The site presented by this Pseudomonas carrier domain-containing protein poses a problem of mixed chemistry. Aromatic and aliphatic side chains on its helices lie among serine, threonine, glutamine and a loop histidine, so a partner must cover nonpolar surface while accommodating the polar groups beside it. The partner here is an antibody Fv, with residues numbered sequentially along each chain. All structures and binding outcomes described are computed by a predictive model, not measured.

Target sequence: MAEIWADVLKVERVGLSDDFFELGGHSLLATQLISRIHTGLGIDIPLRLIFEKPQLNEFIQAFASSGLSLTEDGLSDIEKMMNEMAGI

Starting antibody: VH: EVQLVESGGGLVRPGRSLRLSCTVSGFISDDDGMSWVRQAPGKGLEWISFIDGKAFNYTKEYAASVKGRFTISRDDSKNIAYLQMNSLKTEDTAVYYCTRDVIVETPSGPIIVMDVWGQGTTVTVSS VL: DIQMTQSPSSLSASVGDRVTITCRTSQDVGRLLAWYQQKPGKAPKLLIFDASRLQTGVPSRFSGSGSGTVFTLTISSLQPEDFAAYYCQQLYSTPLTFGQGTRLEIK

Computed backbone of the complex, before any changes:
């Protein structure tokens, strides 16, 4: 997830507490982020999520608490992100 | 139906300022952006700026040709977008259009579309 | 910045002709390309967005195709009211650049 944010925002790294809009995000980049997540991770995310949860950690946690449509690859990536956030 | 009407154009000398207005009739969403596009006499279209809606923190972008001289803003309580044009040059002479920038869902995800355009207002910068 | 090149810059055609206008981008814009029609003294009008999607109210003789770096606008049977300038625009990255335009004249 952090790599997709970094690529879309044209920054070297994105930390868990970083805010999409503070890193230079806007509506054009937000729409591209959602499209990249769909094609790259198999996750169908509503656009409103990025402005409701603009911090990377909060954005990731929203997947765990919602009934998102997932592929096998998307499930594996979410499991990795959840493990990293939990410190395992 | 959404309609956009630009105003505030006119004849000014180089180095002076103008403020353009884009009045929106009809409904616009908190998600909707606004852009300014200009067209010099006998030339093509040039995108110059956008401002996002409230949902995207009113973020702004500018073309290099106007950055530092022009400021885009909006007042959602009045349904007006503005373009403050400072340090005007003769190459700023153009018809200025405002547009509504909407989010459209597609099978591959959301996209931005500039779907409604105003009639334009003419700015002439001449000594 | 993404450079946008239209070809031809101008053309003359007869009513009933099939007309094709090409837009080339200097980098991959996916499907994030729009086409506009502008009649003399009027504002641009959106014809096509997302490379191939027809805007509401646009006649079905207009169609768009392409992805990546090469896109086409086609008018399948030219009508007298199609005399205008045509512009492509990429909506992939700012600045949201336009092509230089194609002037379509009726013979």
């Amino acid at each position: 997830m952090a790599e997709i944010w970094a690529d879309v925002l044209k920054v070297e790294r994105v930390g868990l507490s970083d805010d999409f809009f503070e890193l230079g995000g806007h509506s054009l980049l937000a729409t591209q982020l959602i499209s990249r997540i769909h094609t790259g991770l198999g996750i169908d995310i509503p656009l409103r999520l990025i402005f409701e949860k603009p911090q990377l950690n909060e954005f990731i946690q929203a997947f765990a608490s919602s009934g998102l449509s997932l592929t096998e690859d998307g499930l594996s990536d979410i499991e990795k992100m959840m493990n990293e956030m939990a410190g395992i | 139906e959404v309609q956009l009407v630009e105003s505030g154009g006119g004849l000014v000398r180089p180095g002076r300022s103008l403020r353009l207005s884009c009045t929106v009739s009809g409904f616009i969403s908190d998600d909707d952006g606004m852009s300014w596009v200009r067209q010099a006499p006998g030339k093509g279209l040039e995108w110059i700026s956008f401002i996002d809606g409230k949902a995207f923190n009113y973020t702004k972008e500018y073309a290099a040709s106007v950055k530092g001289r022009f400021t885009i803003s909006r007042d959602d309580s009045k349904n007006i977008a503005y373009l403050q044009m400072n340090s005007l040059k003769t190459e700023d002479t153009a018809v200025y259009y405002c547009t509504r920038d909407v989010i459209v869902e597609t099978p591959s995800g959301p996209i931005i579309v500039m779907d409604v355009w105003g009639q334009g207002t003419t700015v002439t910068v001449s000594s | 910045d993404i450079q946008m090149t239209q070809s031809p810059s101008s053309l003359s055609a007869s009513v009933g002709d099939r007309v094709t206008i090409t837009c080339r981008t200097s980098q991959d814009v996916g499907r994030l390309l729009a086409w506009y029609q502008q009649k003399p003294g009027k504002a641009p009008k959106l014809l096509i967005f997302d490379a191939s999607r027809l805007q509401t109210g646009v006649p079905s003789r207009f169609s768009g195709s392409g992805s990546g770096t090469v896109f086409t606008l086609t008018i399948s049977s030219l009508q007298p009211e199609d005399f205008a300038a045509y512009y492509c625009q990429q909506l992939y990255s700012t600045p949201l650049t336009f092509g230089q335009g194609t002037r379509l004249e009726i013979k």

At the outset, heavy-chain F56 in CDR-H2 lies against the target's F21, S27, A30, L47 and F51, while heavy-chain D52 hydrogen-bonds to S27. CDR-H3 reaches the target's L28, T31, I34 and L47, and the backbone of light-chain Y92 bonds to its Q32. Each mutant is compared with the parent sequence, meaning the best design up to that point.

The first mutant combines heavy-chain A55L and P107H, and it ranks worse. Leucine keeps alanine's contact with the target's F51 and adds R48, while the histidine gains a backbone hydrogen bond to the target's H38. Heavy-chain F56, however, loses F51, which suggests that extra bulk at position 55 may disturb its neighbor.

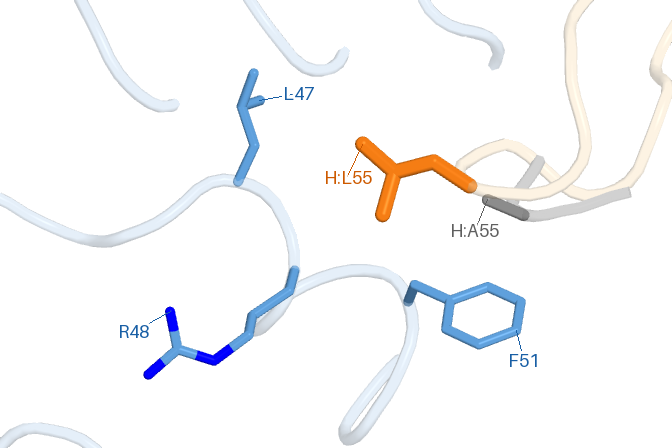
Heavy-chain A55L near target L47, R48 and F51, with the old side chain gray, the new one orange and target residues blue. Only one of the repeated predictions is pictured each time, with dashes for its possible hydrogen bonds; the description keeps to bonds found in a majority of the models.

Heavy-chain F56L with G109A is expected to hurt. Leucine retains the target's S27 and L47 but gives up F21, A30 and F51. The alanine in CDR-H3 meets the target's I34 and S35, although heavy-chain S108 loses its bond to S35. The missing aromatic ring is a plausible cause, but neither substitution is tested alone.

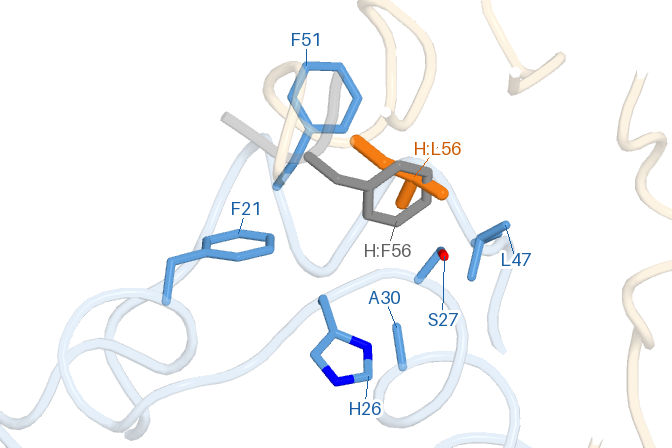
Heavy-chain F56L with target F21, S27, A30, L47 and F51.

The calculation disfavors heavy-chain I112T paired with light-chain R53T. Isoleucine rests against the target's S27, L28 and T31, whereas the smaller threonine only grazes L28 and T31. Light-chain position 53 has no persistent contact in either form. Heavy-chain F56 again parts from the target's F51, so the cost may lie beyond the substituted positions.

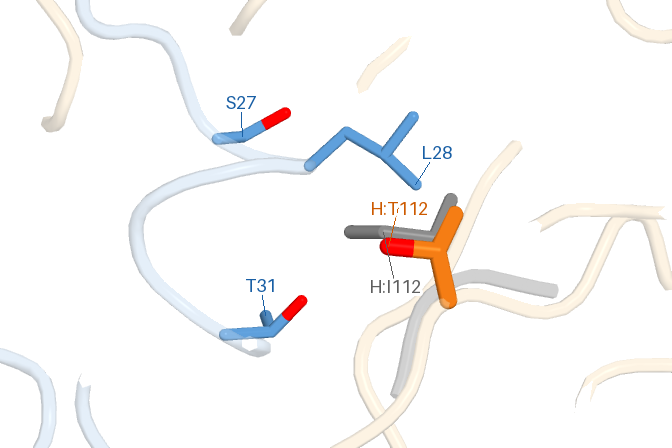
Heavy-chain I112T with target S27, L28 and T31.

Heavy-chain N57R together with P110H ranks better. Asparagine scarcely reaches the target's F21, but the long arginine lies along that ring and forms a salt bridge with the target's D19. At position 110, histidine keeps the target's T31 and trades I34 for L47. These gains appear to outweigh the loss of heavy-chain S108's bond to S35 and I112's contact with T31. Both substitutions enter the parent sequence.

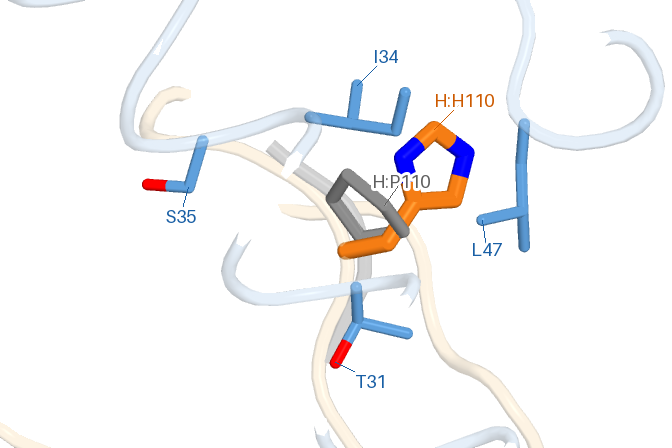
Heavy-chain P110H with target T31, I34, S35 and L47.

Heavy-chain F56W, made alone, is favored by the calculation. Tryptophan keeps every partner of the phenylalanine and extends to the target's I50, so its broader ring probably fills this hydrophobic patch more completely. Next door, heavy-chain R57 exchanges its salt bridge for a hydrogen bond to the backbone of the target's F51. W56 is carried forward.

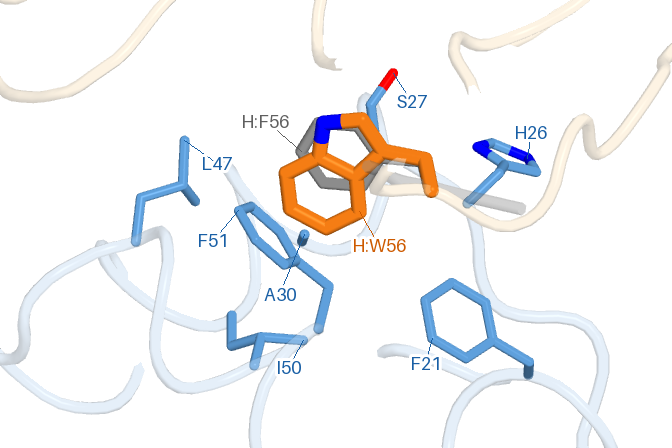
Heavy-chain F56W with target F21, A30, L47, I50 and F51.

A mutant bearing heavy-chain A55I and light-chain L96G ranks far worse. Isoleucine touches the target's F51, as alanine does, but heavy-chain W56 loses I50. Glycine removes a marginal contact with the target's L28. Crowding beside the tryptophan and a cavity left in CDR-L3 are both possible, and the pairing cannot separate them.

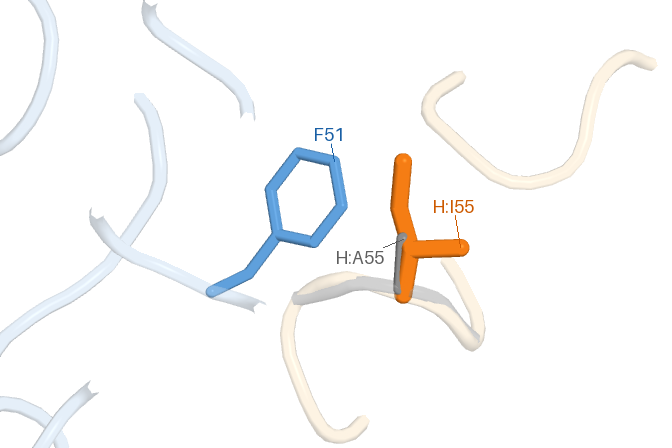
Heavy-chain A55I beside target F51.

Heavy-chain D52Q with the reversion H110P is expected to hurt considerably. Glutamine preserves the hydrogen bonds to the target's S27 and adds contact with H26, proline regains the target's I34, and heavy-chain W56 slips away from I50. These shifts hardly explain so large a penalty. A short, charged carboxylate may suit the serine's hydroxyl and backbone better than a longer amide, though the reversion could also contribute.

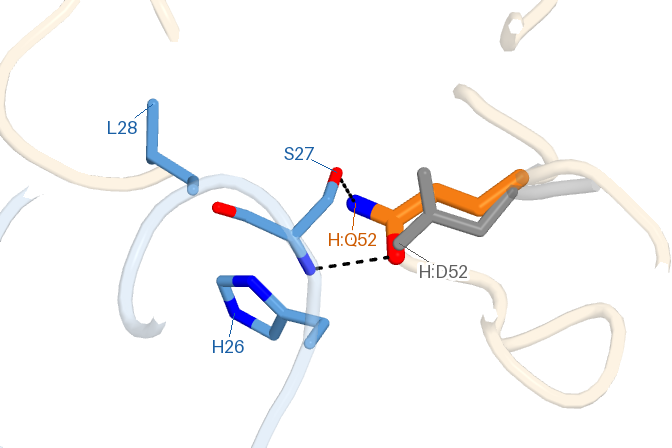
Heavy-chain D52Q with target H26, S27 and L28.

Combining heavy-chain H110R with light-chain S93G gives a mutant that ranks worse. Arginine meets the same target residues as histidine, T31 and L47, and light-chain position 93 stays at the fringe of the target's L28. The contacts offer no clear explanation, although both substitutions add flexibility that could be costly to restrain.

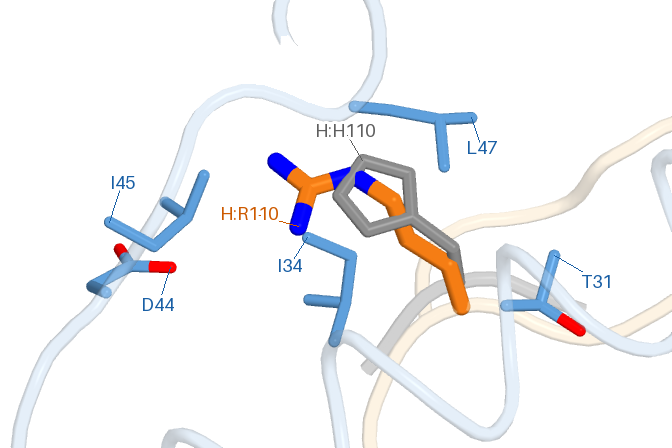
Heavy-chain H110R with target T31, I34, D44, I45 and L47.

Heavy-chain W56V with light-chain Y92L is disfavored. Valine holds the target's F21, S27 and F51 but falls short of A30, L47 and I50. The bond from light-chain position 92 to the target's Q32 survives, as befits a backbone interaction. Heavy-chain T59 and I103 pick up contacts, apparently too little to offset the uncovered hydrophobic surface.

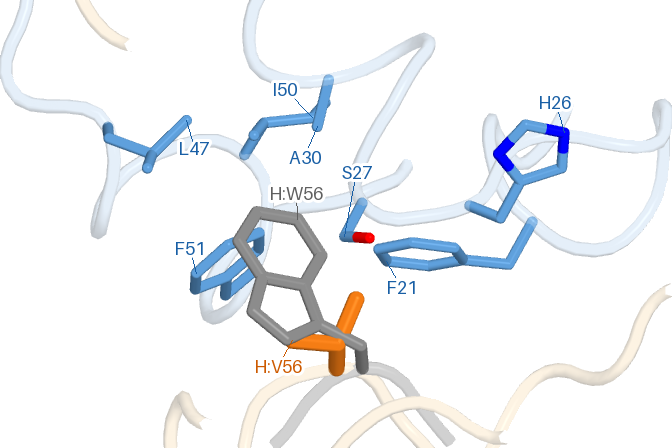
Heavy-chain W56V with target F21, A30, L47, I50 and F51.

On its own, heavy-chain W56Y ranks worse. Like valine, tyrosine loses the target's A30, L47 and I50, and heavy-chain R57 returns from the target's F51 backbone to D19. Aromatic character alone thus seems insufficient. Since phenylalanine reaches A30 and L47 in an earlier parent sequence, the tyrosine hydroxyl may be poorly accommodated among these nonpolar groups.

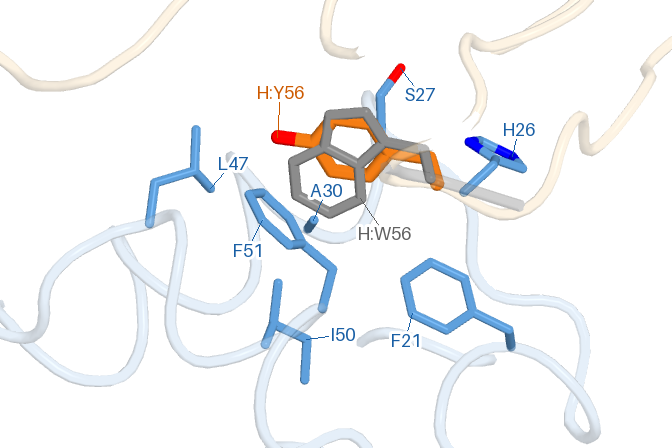
Heavy-chain W56Y with target F21, A30, L47, I50 and F51.

The calculation strongly disfavors heavy-chain R57L with light-chain T94I. Leucine still lies against the target's F21, but its side chain cannot donate a hydrogen bond to the F51 backbone. Isoleucine makes fuller contact with the target's L28 than threonine does. The lost polar interaction is the most visible candidate for the penalty.

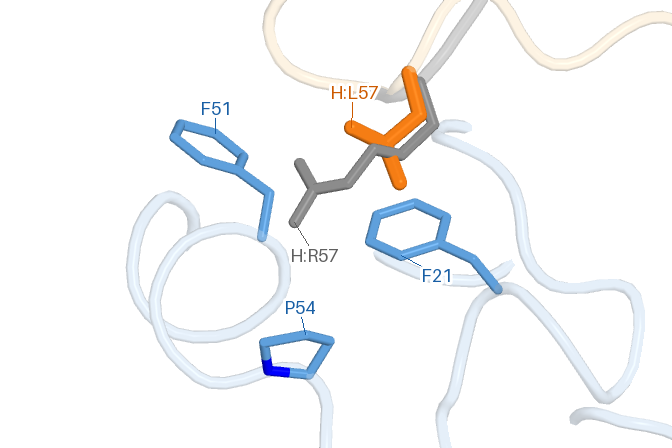
Heavy-chain R57L with target F21, F51 and P54.

Heavy-chain R57L, now paired with light-chain T94D, also ranks far worse. No reliable binding arrangement emerges, so new contacts cannot be assigned. The mutant lacks arginine's hydrogen-bond donors and would put a charge near the target's nonpolar L28. Two poor results with chemically different light-chain substitutions cast suspicion on the shared R57L.

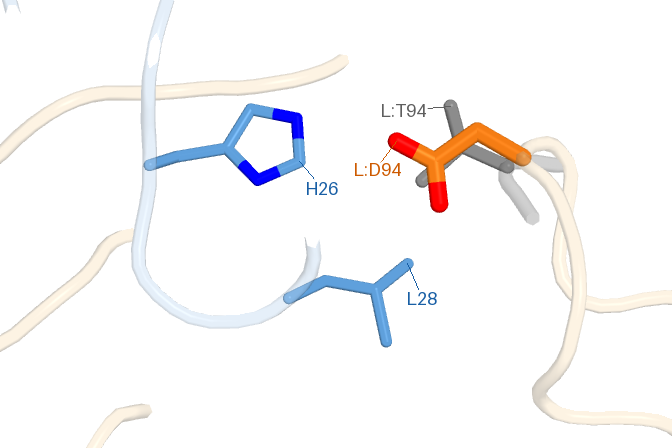
Light-chain T94D, laid onto the earlier design's pose, with target H26 and L28.

The single substitution light-chain L96F is expected to hurt. Phenylalanine settles against the target's L28, which leucine only brushes, and heavy-chain E61 gains a hydrogen bond to the target's H26. These additions do not explain the decline. Since this position typically lies near the junction of the antibody chains, the ring may fit poorly there.

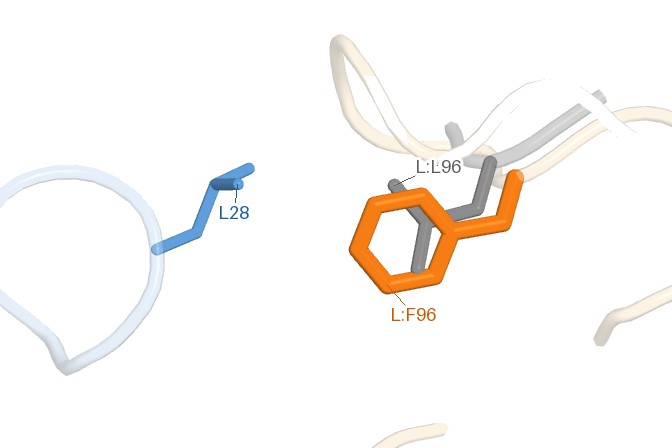
Light-chain L96F beside target L28.

Heavy-chain I112T, this time alone, ranks about the same as the parent sequence and is not retained. Contact with the target's L28 fades, while heavy-chain I103 takes up the target's T31, perhaps in compensation. This does not prove that light-chain R53T causes the earlier decline, because the parent sequence has since changed.

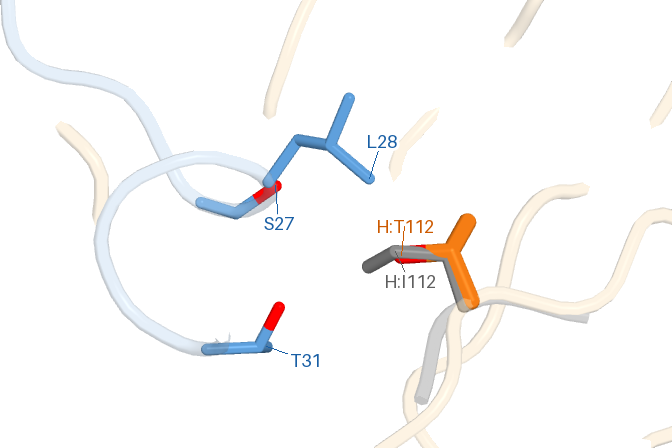
Heavy-chain I112T with target S27, L28 and T31.

Heavy-chain R57K with I103R is heavily disfavored, and the model cannot place the mutant with confidence. Lysine preserves the charge at position 57 but lacks arginine's flat guanidinium group. At position 103, a charged residue replaces an isoleucine that touches the target's hydrophobic L47. Either mismatch could be responsible.

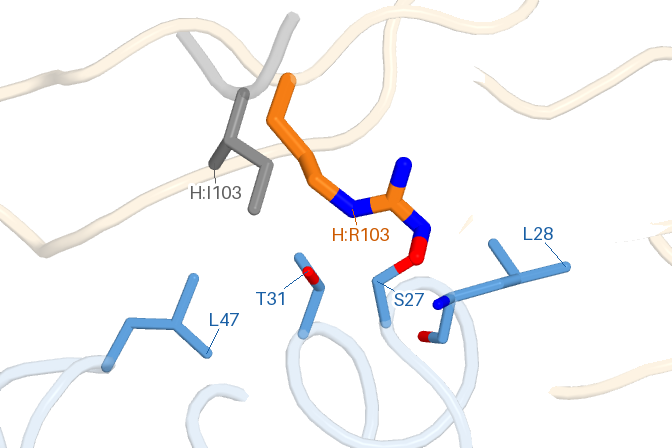
Heavy-chain I103R with target S27, L28, T31 and L47.

Heavy-chain D31E with I112Y is expected to help. In CDR-H1, aspartate has no lasting contact, but glutamate, longer by a methylene, reaches the target's F51. Tyrosine maintains the contact with the target's L28, and heavy-chain I103 now also meets S27 and T31. The gain may come from added reach, a better-seated CDR-H3, or both. The pair joins the parent sequence.

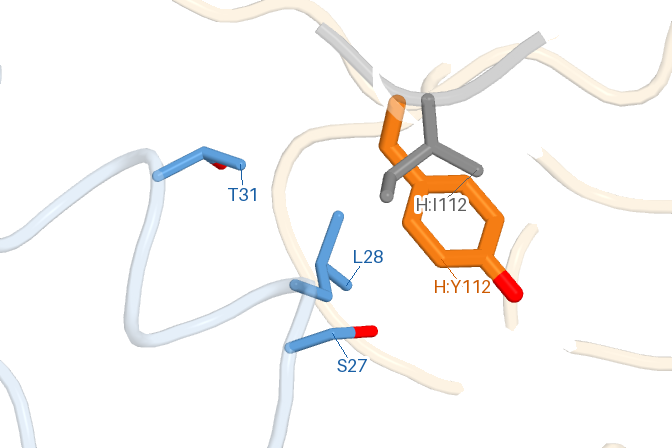
Heavy-chain I112Y with target S27, L28 and T31.

A mutant with heavy-chain R57F and Y112D ranks far worse, and its position on the target is uncertain. Phenylalanine cannot reproduce arginine's bond to the target's F51 backbone, and aspartate would put a carboxylate where tyrosine covers the target's L28. Both changes are chemically unpromising, and their effects cannot be told apart.

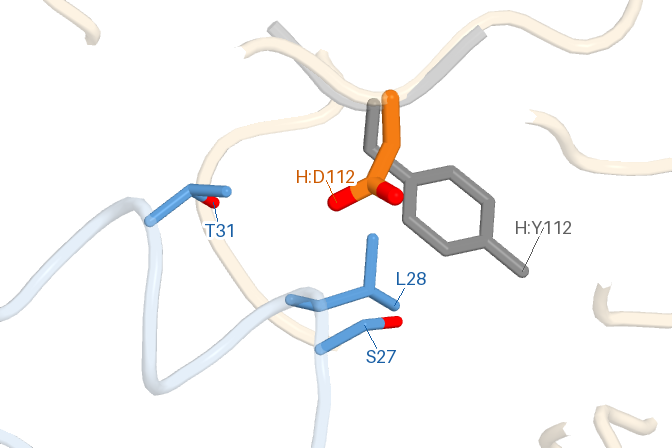
Heavy-chain Y112D with target S27, L28 and T31.

Heavy-chain Y112W with light-chain S93Y leaves the ranking essentially unchanged. Tryptophan keeps the target's L28 and adds contact and a hydrogen bond with S27, while the light-chain tyrosine reaches the target's K10 and L29. The added contacts bring no predicted net benefit, and the parent sequence stands.

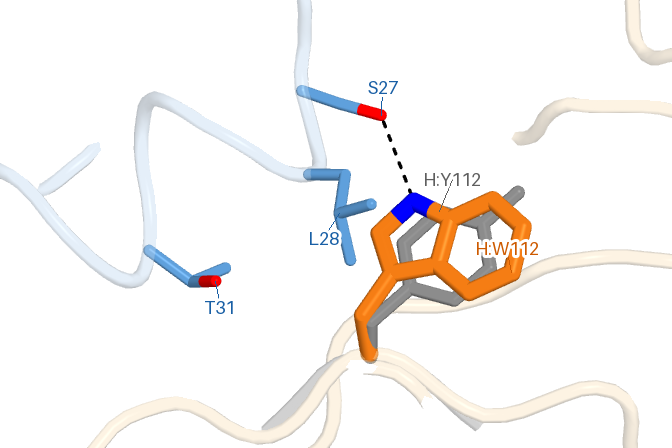
Heavy-chain Y112W with target S27, L28 and T31.

The best design overall carries heavy-chain D31E, F56W, N57R, P110H and I112Y, with the light chain unchanged. It ranks far better than the starting antibody, and its interface is predicted with confidence.

Final antibody: VH: EVQLVESGGGLVRPGRSLRLSCTVSGFISDEDGMSWVRQAPGKGLEWISFIDGKAWRYTKEYAASVKGRFTISRDDSKNIAYLQMNSLKTEDTAVYYCTRDVIVETPSGHIYVMDVWGQGTTVTVSS VL: DIQMTQSPSSLSASVGDRVTITCRTSQDVGRLLAWYQQKPGKAPKLLIFDASRLQTGVPSRFSGSGSGTVFTLTISSLQPEDFAAYYCQQLYSTPLTFGQGTRLEIK

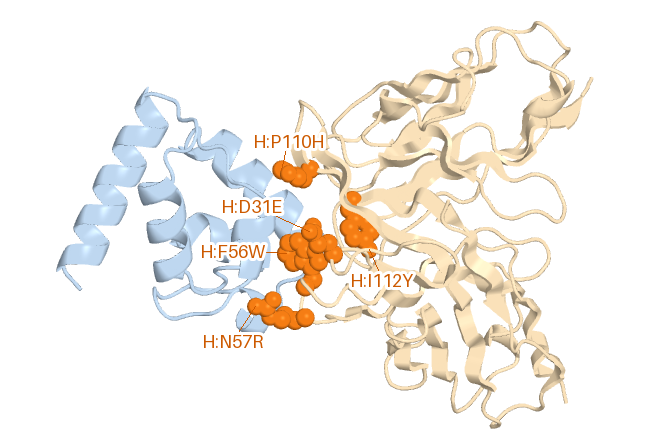
The final complex, with the target pale blue, the antibody pale orange and side chains that differ from the start as orange spheres.

For this target, the predictions favor an interface centered on CDR-H2. Heavy-chain position 56 is best served by tryptophan, spanning the target's F21, A30, L47, I50 and F51, and smaller residues and tyrosine fare worse. Beside it, the favored designs keep a small alanine at heavy-chain 55, aspartate at 52 to bond with the target's S27, and arginine at 57 to cover F21 and bond with the F51 backbone. Every mutant that replaces this arginine ranks far worse, though each carries another substitution.

Around that core, the calculation favors heavy-chain E31 near the target's F51, a nonpolar I103 and H110 against its T31 and L47, and an aromatic residue at 112 over L28, although position 112 shows some tolerance. These preferences rest largely on paired substitutions. Light-chain position 92 contributes through its backbone, and no light-chain change appears in an improved mutant. The predictions argue against bulk beside heavy-chain W56, new charges facing the target's L28 or L47, and enlarging a side chain merely because it then touches more of the target.